Interviewer: The target is the terminase small subunit from Enterobacteriaceae.

Its sequence is: MSDQQAKFAEHVVNGESRTEAYRKSGYAREGAVAWAAASRLLRNVKVSRYVHHLRNERQKRYAAELDDVIGQLTAIINADPNEISQYRRVNCRYCWGSDHKYQWRDIAEQLSAERKAESDGAAPPDTSGGIGFVDNADPNPECPRCNGEGVGEPFFADTRDLEGDARYLLQGVKLGKFGIEILTADKDSARKELACLILLRSTSERQAQLDIERLELQNEKLKREIDMLKDGDQDNAIVVHNLLPIPGR

The starting minibinder is: SSHMFYMQAMAAPVVDEIEEVTNDLQEAADKIVDKTKNKKLVRDFDDAELRLQRKAEVARESGNDDDDMREAKRAFRALLAAYEALKNQ

In silico complex, binder last:
Amino acid sequence: MSDQQAKFAEHVVNGESRTEAYRKSGYAREGAVAWAAASRLLRNVKVSRYVHHLRNERQKRYAAELDDVIGQLTAIINADPNEISQYRRVNCRYCWGSDHKYQWRDIAEQLSAERKAESDGAAPPDTSGGIGFVDNADPNPECPRCNGEGVGEPFFADTRDLEGDARYLLQGVKLGKFGIEILTADKDSARKELACLILLRSTSERQAQLDIERLELQNEKLKREIDMLKDGDQDNAIVVHNLLPIPGR
Amino acid sequence: SSHMFYMQAMAAPVVDEIEEVTNDLQEAADKIVDKTKNKKLVRDFDDAELRLQRKAEVARESGNDDDDMREAKRAFRALLAAYEALKNQ
């Protein structure tokens, strides 16, 4: 297959008419000769195979890209937002302190509060609740201050640790007026787009199947017509290959 | 040389092979046409190609009838002669 024939096939796959594909491939002819040559190129076995190959490769690439998009949309739809951010009820300062007194994180926190009270002329803080407060402990059901309800606190996962579907739900993180904001994909938009893509694929597959069936019926009709023409038909043996003209022709 | 085109086309039992060789012959001719000053030779080649196209269509429609194939091969020989005239200018 020549370079011009390969270019012709590429232009045909790109949707050019046979005569435009012929012209753009560097052929010199015009008019009826160009149309005849382009038509022969479309019937050429090597060109036809290359056109089919190029169409198949383009179809495989498009199908793979579409499957990837469908997979991402599905992941967004199925993602659990609780893997990115949560509202948690956690212990208050009185939940686990001694006698349900104010529980301090450490001695440094106590000392800082004592210095501030001294500076303000206020009574020293009560340290009898002890130390060891952690932010994420469960509320004490018997806490007299929060009645086991605790305090509400937003929790944000380290977004580097997101796995599975949640990775596709995350769109970014920004610092807003009131703190960190997690940006997520719109699940309703993803559902709408996914439904559209599924319907489009199904419609295209149905049309392709109908086209194949139409071609098969045409081929069966042609075969029956050929068989009818062969009624009483004799052998069409091909007798001579490589026959050369008489010397001097 | 034109001998390769002739051997391939004349050995072929079907119109599709003649048309395949004709495509290759057309490309070989196109490389000559820009250098040719004799426009009659170009027109003769073009006329022979259109005649071959018509004979090939007839043979294809008849399912490679022996008479129609003989006429297509004759038209191909005429096209090859027109090409040789272009080449030898």
């Amino acid at each position: 297959m020549s370079d011009q024939q390969a270019k012709f096939a590429e232009h045909v796959v790109n949707g050019e008419s046979r005569t435009e594909a012929y012209r753009k491939s560097g052929y010199a002819r015009e008019g009826a000769v160009a149309w005849a040559a382009a038509s022969r190129l479309l019937r050429n076995v090597k060109v036809s195979r290359y056109v089919h190959h190029l169409r198949n490769e383009r179809q495989k690439r498009y199908a793979a890209e579409l499957d990837d998009v469908i997979g991402q949309l599905t992941a967004i739809i199925n993602a659990d937002p609780n893997e990115i951010s949560q509202y948690r009820r956690v212990n208050c300062r009185y939940c686990w302190g001694s006698d349900h007194k104010y529980q301090w994180r450490d001695i440094a926190e106590q000392l800082s509060a004592e210095r501030k009270a001294e500076s303000d002329g206020a009574a020293p803080p009560d340290t009898s609740g002890g130390i060891g407060f952690v932010d994420n402990a469960d509320p004490n059901p018997e806490c007299p201050r929060c009645n086991g309800e605790g305090v509400g606190e937003p929790f944000f996962a380290d977004t580097r640790d997101l796995e599975g579907d949640a990775r596709y739900l995350l769109q970014g993180v920004k610092l807003g007026k009131f703190g960190i904001e997690i940006l997520t994909a719109d699940k309703d938009s993803a559902r709408k787009e996914l439904a559209c893509l599924i319907l489009l694929r199904s419609t295209s597959e149905r049309q392709a199947q109908l086209d194949i069936e139409r071609l098969e019926l045409q081929n069966e009709k042609l075969k029956r017509e050929i068989d009818m023409l062969k009624d009483g038909d004799q052998d069409n043996a091909i007798v001579v290959h490589n026959l050369l003209p008489i010397p001097g022709r | 040389s034109s001998h390769m085109f002739y051997m391939q086309a004349m050995a072929a039992p079907v119109v599709d092979e003649i048309e395949e060789v004709t495509n290759d012959l057309q490309e070989a001719a196109d490389k000559i046409v820009d250098k040719t000053k004799n426009k009659k030779l170009v027109r003769d080649f073009d006329d022979a190609e259109l005649r071959l196209q018509r004979k090939a269509e007839v043979a294809r429609e008849s399912g490679n009838d022996d008479d129609d194939m003989r006429e297509a091969k004759r038209a191909f020989r005429a096209l090859l002669a027109a090409y040789e005239a272009l080449k030898n200018q």

Designer: Every structure here is a prediction, and every statement about binding is inferred from those structures rather than measured.

Interviewer: What happens with E to D at position 20, in the binder's second helix?

Designer: This variant is expected to be a stronger binder, and it becomes the baseline. E20 forms a salt bridge with the target's K46, whereas D20, with the same charge on a shorter side chain, rests against the target's N44 and hydrogen bonds to it. The binder also shifts, bringing its Q26 against the target's R29 and its D30 against the target's A28, with a hydrogen bond to that residue's backbone. The gain may owe as much to this repositioning as to the local contact.

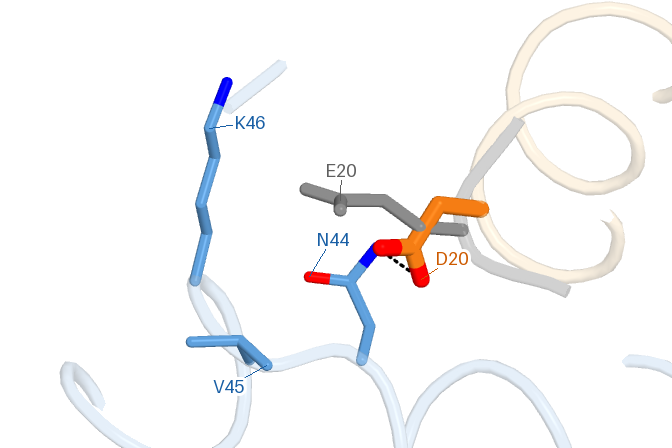
E to D at binder position 20, with the old side chain in gray, the new one in orange and target residues N44, V45 and K46 in blue. These views use one predicted model apiece and draw its polar contacts as dashes; the text follows the consensus of the predictions, so the two can differ.

Interviewer: How about L to R at position 50, in the third helix?

Designer: That is predicted to be very harmful, so L50 stays. The leucine lies against the target's A32 and V33, a small nonpolar patch on a helix. With arginine, the binder has no reliable placement on the target. A long, charged side chain is probably hard to accommodate on a surface that offers nothing to replace the water around it.

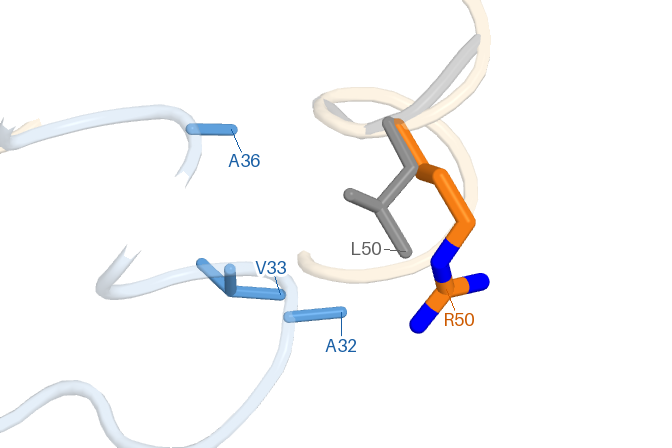
L to R at binder position 50, beside target residues A32, V33 and A36.

Interviewer: Further along that helix, what does E to D at position 61 do?

Designer: It is predicted to be harmless, with no real gain either, and the baseline keeps E61. Neither side chain makes a lasting contact with the target. The binder's position shifts, but the length of this acid appears to matter little.

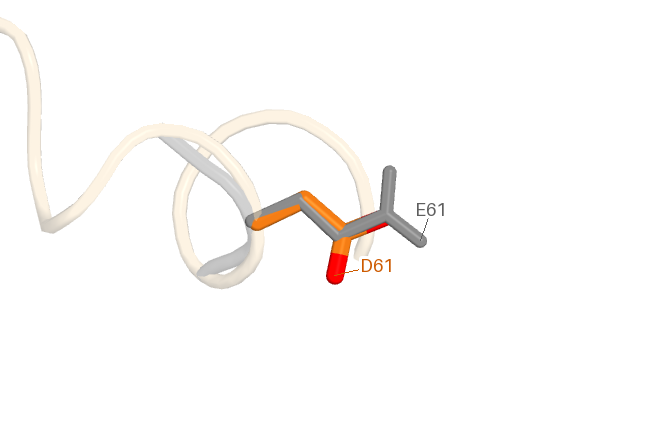
E to D at binder position 61, with no target residue close enough to be drawn.

Interviewer: And next door, R to P at position 60?

Designer: The modelled interaction gets much weaker, and R60 is retained. The arginine leans against the target's R43, despite their like charges. Proline removes that repulsion, yet the prediction no longer settles on a bound arrangement. Proline lacks the backbone NH that a helix uses for hydrogen bonding, so it may distort the third helix. This variant cannot separate that effect from the loss of the side chain's contact.

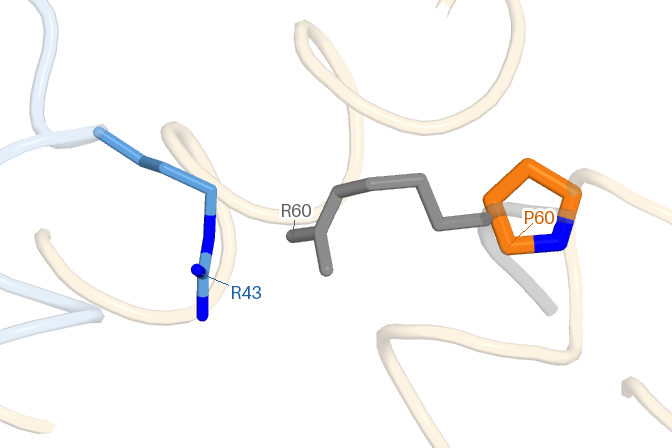
R to P at binder position 60, beside target residue R43.

Interviewer: Back in the second helix, what comes of T to Y at position 22?

Designer: A large predicted loss, which leaves the baseline unchanged. T22 sits against the target's R40, as do the binder's E19, N23 and E49 in the starting design. With tyrosine, it becomes uncertain where the binder sits at all. My inference is that the aromatic ring is too bulky for the space around that arginine.

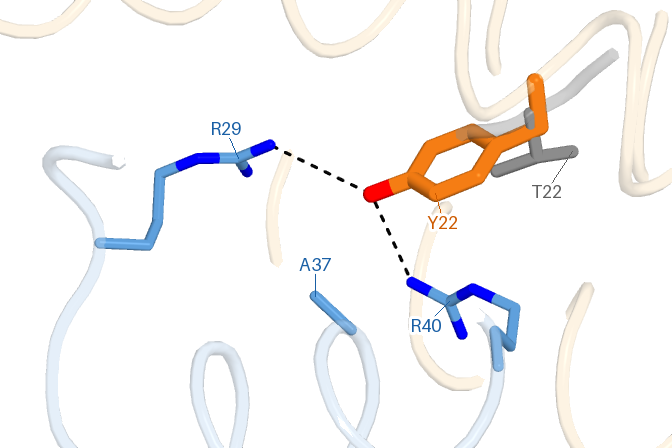
T to Y at binder position 22, with target residues R29, A37 and R40.

Interviewer: What about E to W at position 27, in the same helix?

Designer: This variant is expected to be a far weaker binder and is set aside. E27 hydrogen bonds to the target's S2 and Y27 and nestles against that tyrosine. The tryptophan variant yields no dependable complex. Its large ring cannot accept hydrogen bonds as a carboxylate does, so lost bonding, added bulk or both could be responsible.

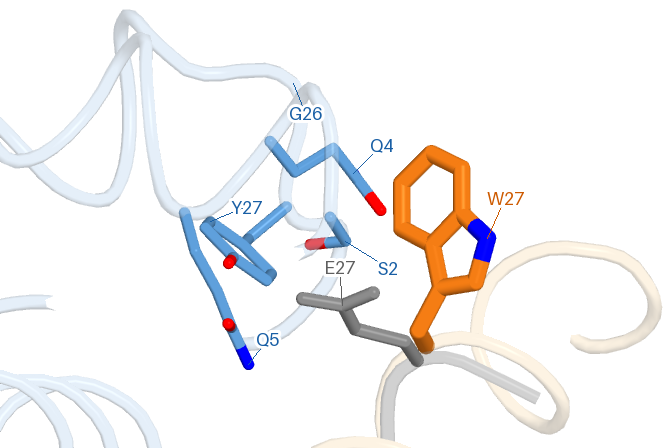
E to W at binder position 27, with target residues S2, Q4, Q5, G26 and Y27.

Interviewer: How does L to H at position 50 fare?

Designer: It is predicted to be very harmful, and leucine again stays. Where L50 covers the target's A32 and V33, histidine leaves the binder without a well-defined position. Histidine is smaller than arginine and usually neutral, so positive charge alone is unlikely to explain both results. Both replacements are polar, which suggests that this patch prefers a nonpolar partner of leucine's shape.

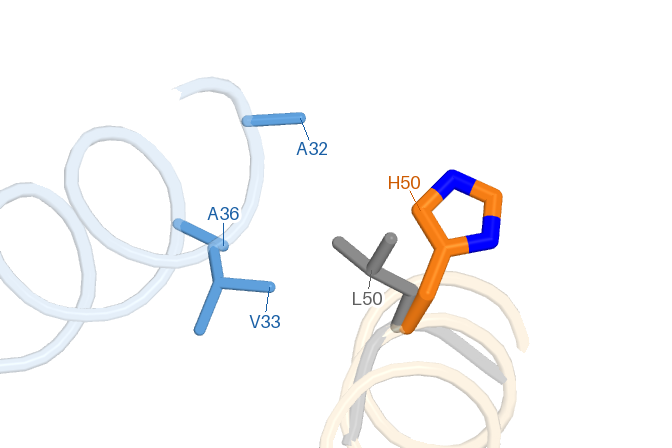
L to H at binder position 50, beside target residues A32, V33 and A36.

Interviewer: And E to Q at position 27?

Designer: The modelled interaction gets much weaker, so E27 remains. Glutamine is nearly the same size and could in principle still hydrogen bond to the target's S2 and Y27, but no convincing bound arrangement emerges. Taken with the tryptophan result, this points to the carboxylate itself, whose charged oxygens are strong acceptors for hydroxyl groups like those of serine and tyrosine.

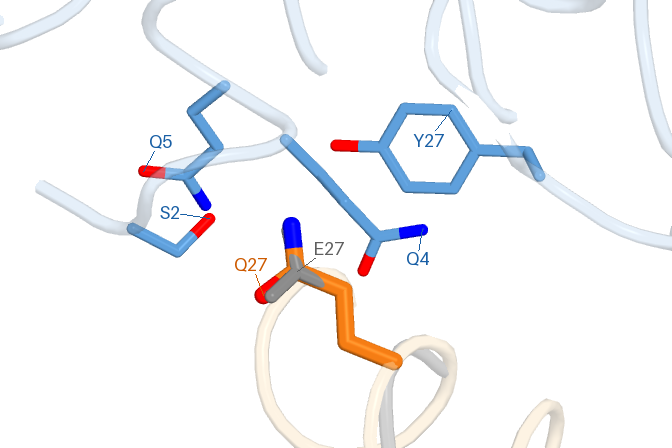
E to Q at binder position 27, with target residues S2, Q4, Q5 and Y27.

Interviewer: In the third helix, what is the effect of Q to D at position 53?

Designer: A large predicted gain, and D53 joins D20 in the baseline. Q53 touches the target's A36 and R40 and hydrogen bonds to the arginine. In this variant the binder shifts, and D53 keeps only the contact with A36, so the contacts do not explain the gain. A negative charge may suit a region bearing the target's R40 and R43, or the shorter side chain may let the binder settle better.

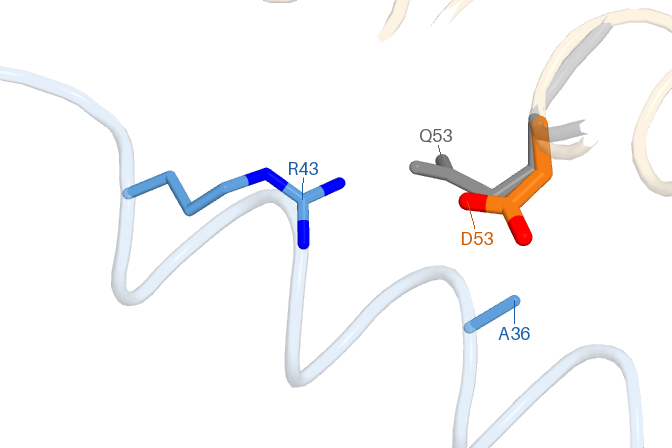
Q to D at binder position 53, with target residues A36 and R43.

Interviewer: From that baseline, what does D to Q at position 20 give?

Designer: The variant is expected to be a weaker binder, so D20 is kept. In the current baseline, D20 has both a hydrogen bond to the target's N44 and a salt bridge with its K46. Glutamine makes neither and simply lies against the target's N44 and V45. The binder moves, and its own V33 loses contact with the target's R29. Since glutamate and glutamine both trail aspartate, a short acid seems the best fit of the three.

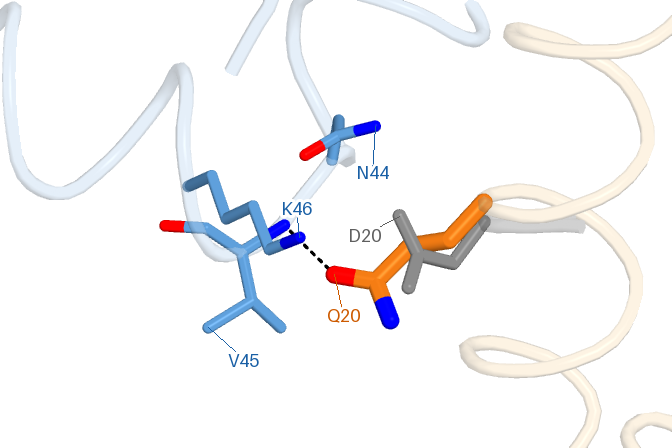
D to Q at binder position 20, with target residues N44, V45 and K46.

Interviewer: What about D to N at position 30, in the second helix?

Designer: That substitution is predicted to be very harmful and is not carried forward. D30 sits against the target's A28, hydrogen bonds to its backbone and forms a salt bridge with the target's R29. Asparagine only grazes the target's Y22, Y27, A28 and R29, and the binder's V33 again parts from R29. The two side chains are so alike in shape that the charged group is probably what holds this loop.

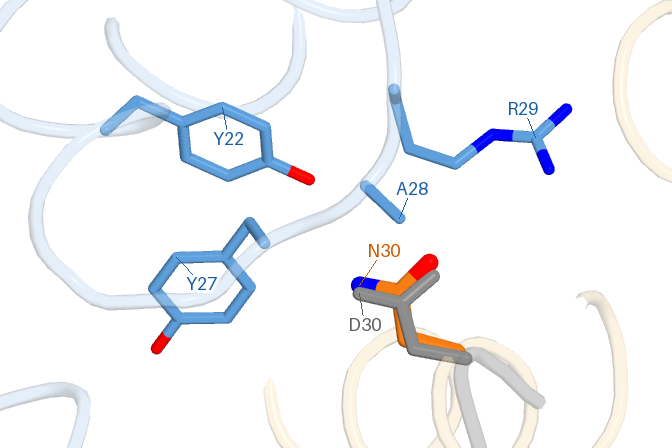
D to N at binder position 30, with target residues Y22, Y27, A28 and R29.

Interviewer: How does T to E at position 22 compare?

Designer: The modelled interaction stays about the same, and the baseline keeps T22. Glutamate preserves threonine's contact with the target's R40 and adds a salt bridge to it. That arginine already has acidic neighbors on the binder, so another may add little. Unlike tyrosine, glutamate is slim and flexible, which could explain why it is tolerated.

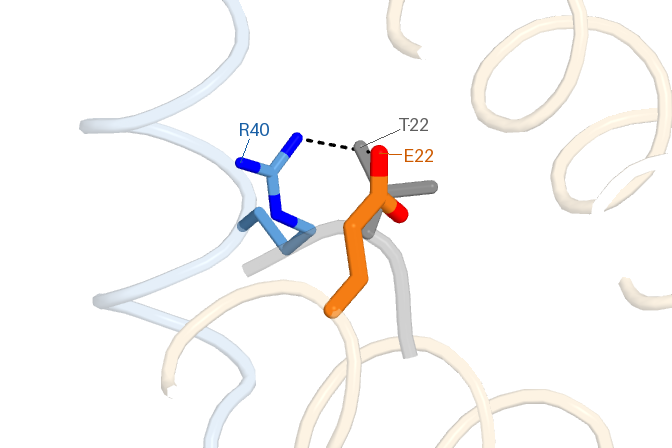
T to E at binder position 22, beside target residue R40.

Interviewer: One helical turn earlier, what happens with E to R at position 19?

Designer: The predicted loss is large, so E19 stays. The glutamate rests on the target's R40 and forms a salt bridge with its R43. After the charge reversal, the binder cannot be placed with any certainty. The likely cause is that an attraction has become a repulsion, with a positive side chain facing the target's arginines.

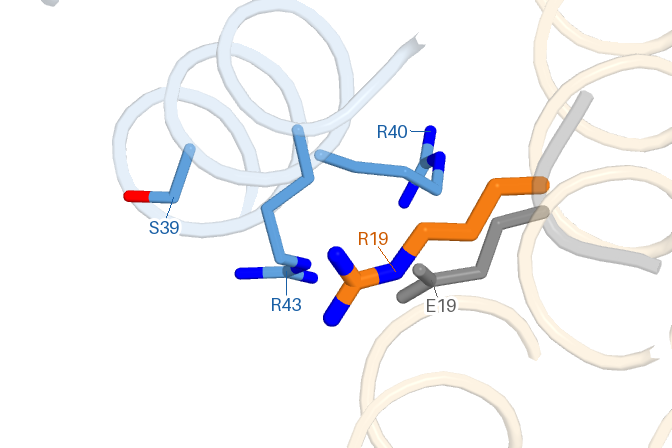
E to R at binder position 19, with target residues S39, R40 and R43.

Interviewer: And Q to I at position 26, in the middle of that helix?

Designer: This variant is expected to be a much weaker binder, and Q26 is retained. The glutamine hydrogen bonds to the target's Y22 and lies along its R29. Isoleucine has no polar side-chain group and only brushes the target's Y22, R29 and R40. R29 also loses the binder's V33 and meets the binder's F45 instead, which apparently does not compensate. The site seems to need glutamine's reach and polar tip.

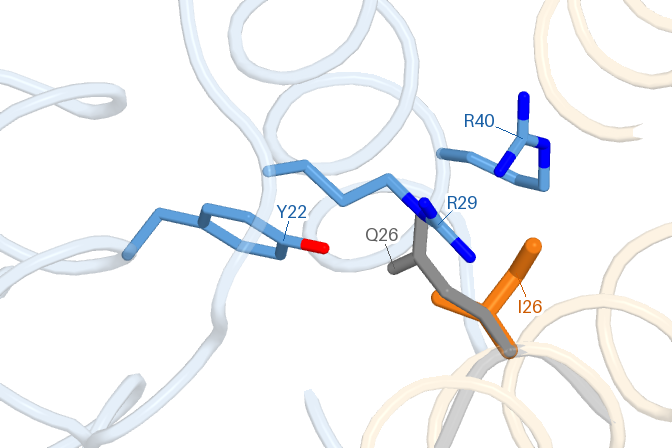
Q to I at binder position 26, with target residues Y22, R29 and R40.

Interviewer: What does D to R at position 34 do, near the end of the second helix?

Designer: It is predicted to be helpful, and it enters the baseline. D34 has no persistent contact with the target, while the longer arginine reaches the target's loop, hydrogen bonding to the backbone of G26 and lying against A28. The salt bridge between the binder's D30 and the target's R29 is lost, so the new contacts presumably outweigh it. That also suggests D30 matters for its hold on A28, beyond any pairing with R29.

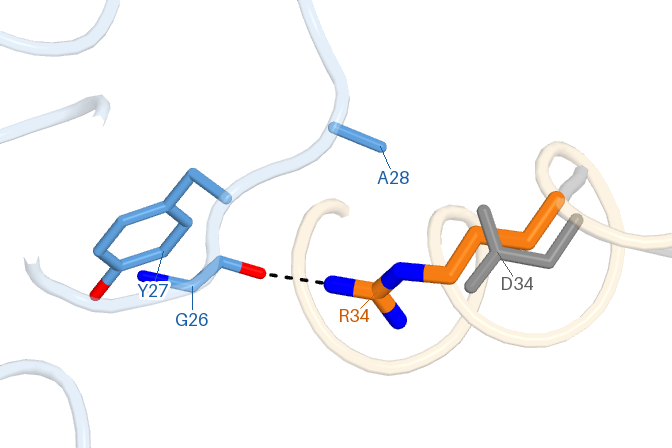
D to R at binder position 34, with target residues G26, Y27 and A28.

Interviewer: Which design comes out best overall?

Designer: The one combining E to D at position 20, Q to D at position 53 and D to R at position 34. It is expected to be a far stronger binder than the start, and its interface is predicted with confidence. In this complex, D53 forms a salt bridge with the target's R40, which fits the idea that its charge helps.

Its sequence is: SSHMFYMQAMAAPVVDEIEDVTNDLQEAADKIVRKTKNKKLVRDFDDAELRLDRKAEVARESGNDDDDMREAKRAFRALLAAYEALKNQ

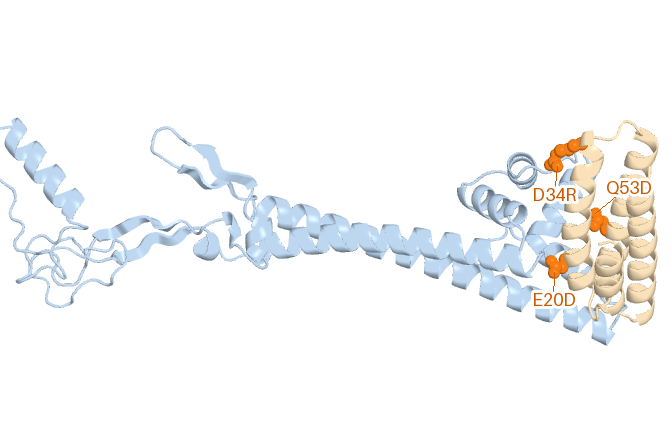
The whole final complex, with the target in pale blue, the binder in pale orange and the side chains that differ from the start as orange spheres.

Interviewer: So what does this target want from a binder?

Designer: The predictions favor an acidic face on the binder's second and third helices, matched to the target's basic residues. E19 pairs with the target's R43, E49 and D53 with its R40, D46 with its R29, and the short D20 with its K46 while also bonding to its N44. The binder's N23 hydrogen bonds to R40 as well, though no variant tests N23, D46 or E49.

Elsewhere they favor specific hydrogen bonds: glutamine at 26 for the target's Y22, glutamate at 27 for its S2 and Y27, aspartate at 30 for the backbone of its A28, and a long donor, arginine, at 34 for the backbone of its G26. Nonpolar leucine at 50 suits the patch around the target's V33. Position 22 accepts threonine or glutamate, and position 61 takes either acid.

They disfavor a positive charge at 19, a bulky ring at 22 or 27, isoleucine at 26, polar side chains at 50 and proline at 60. They also disfavor replacing the acids at 20, 27 and 30 with amides, however conservative those substitutions look.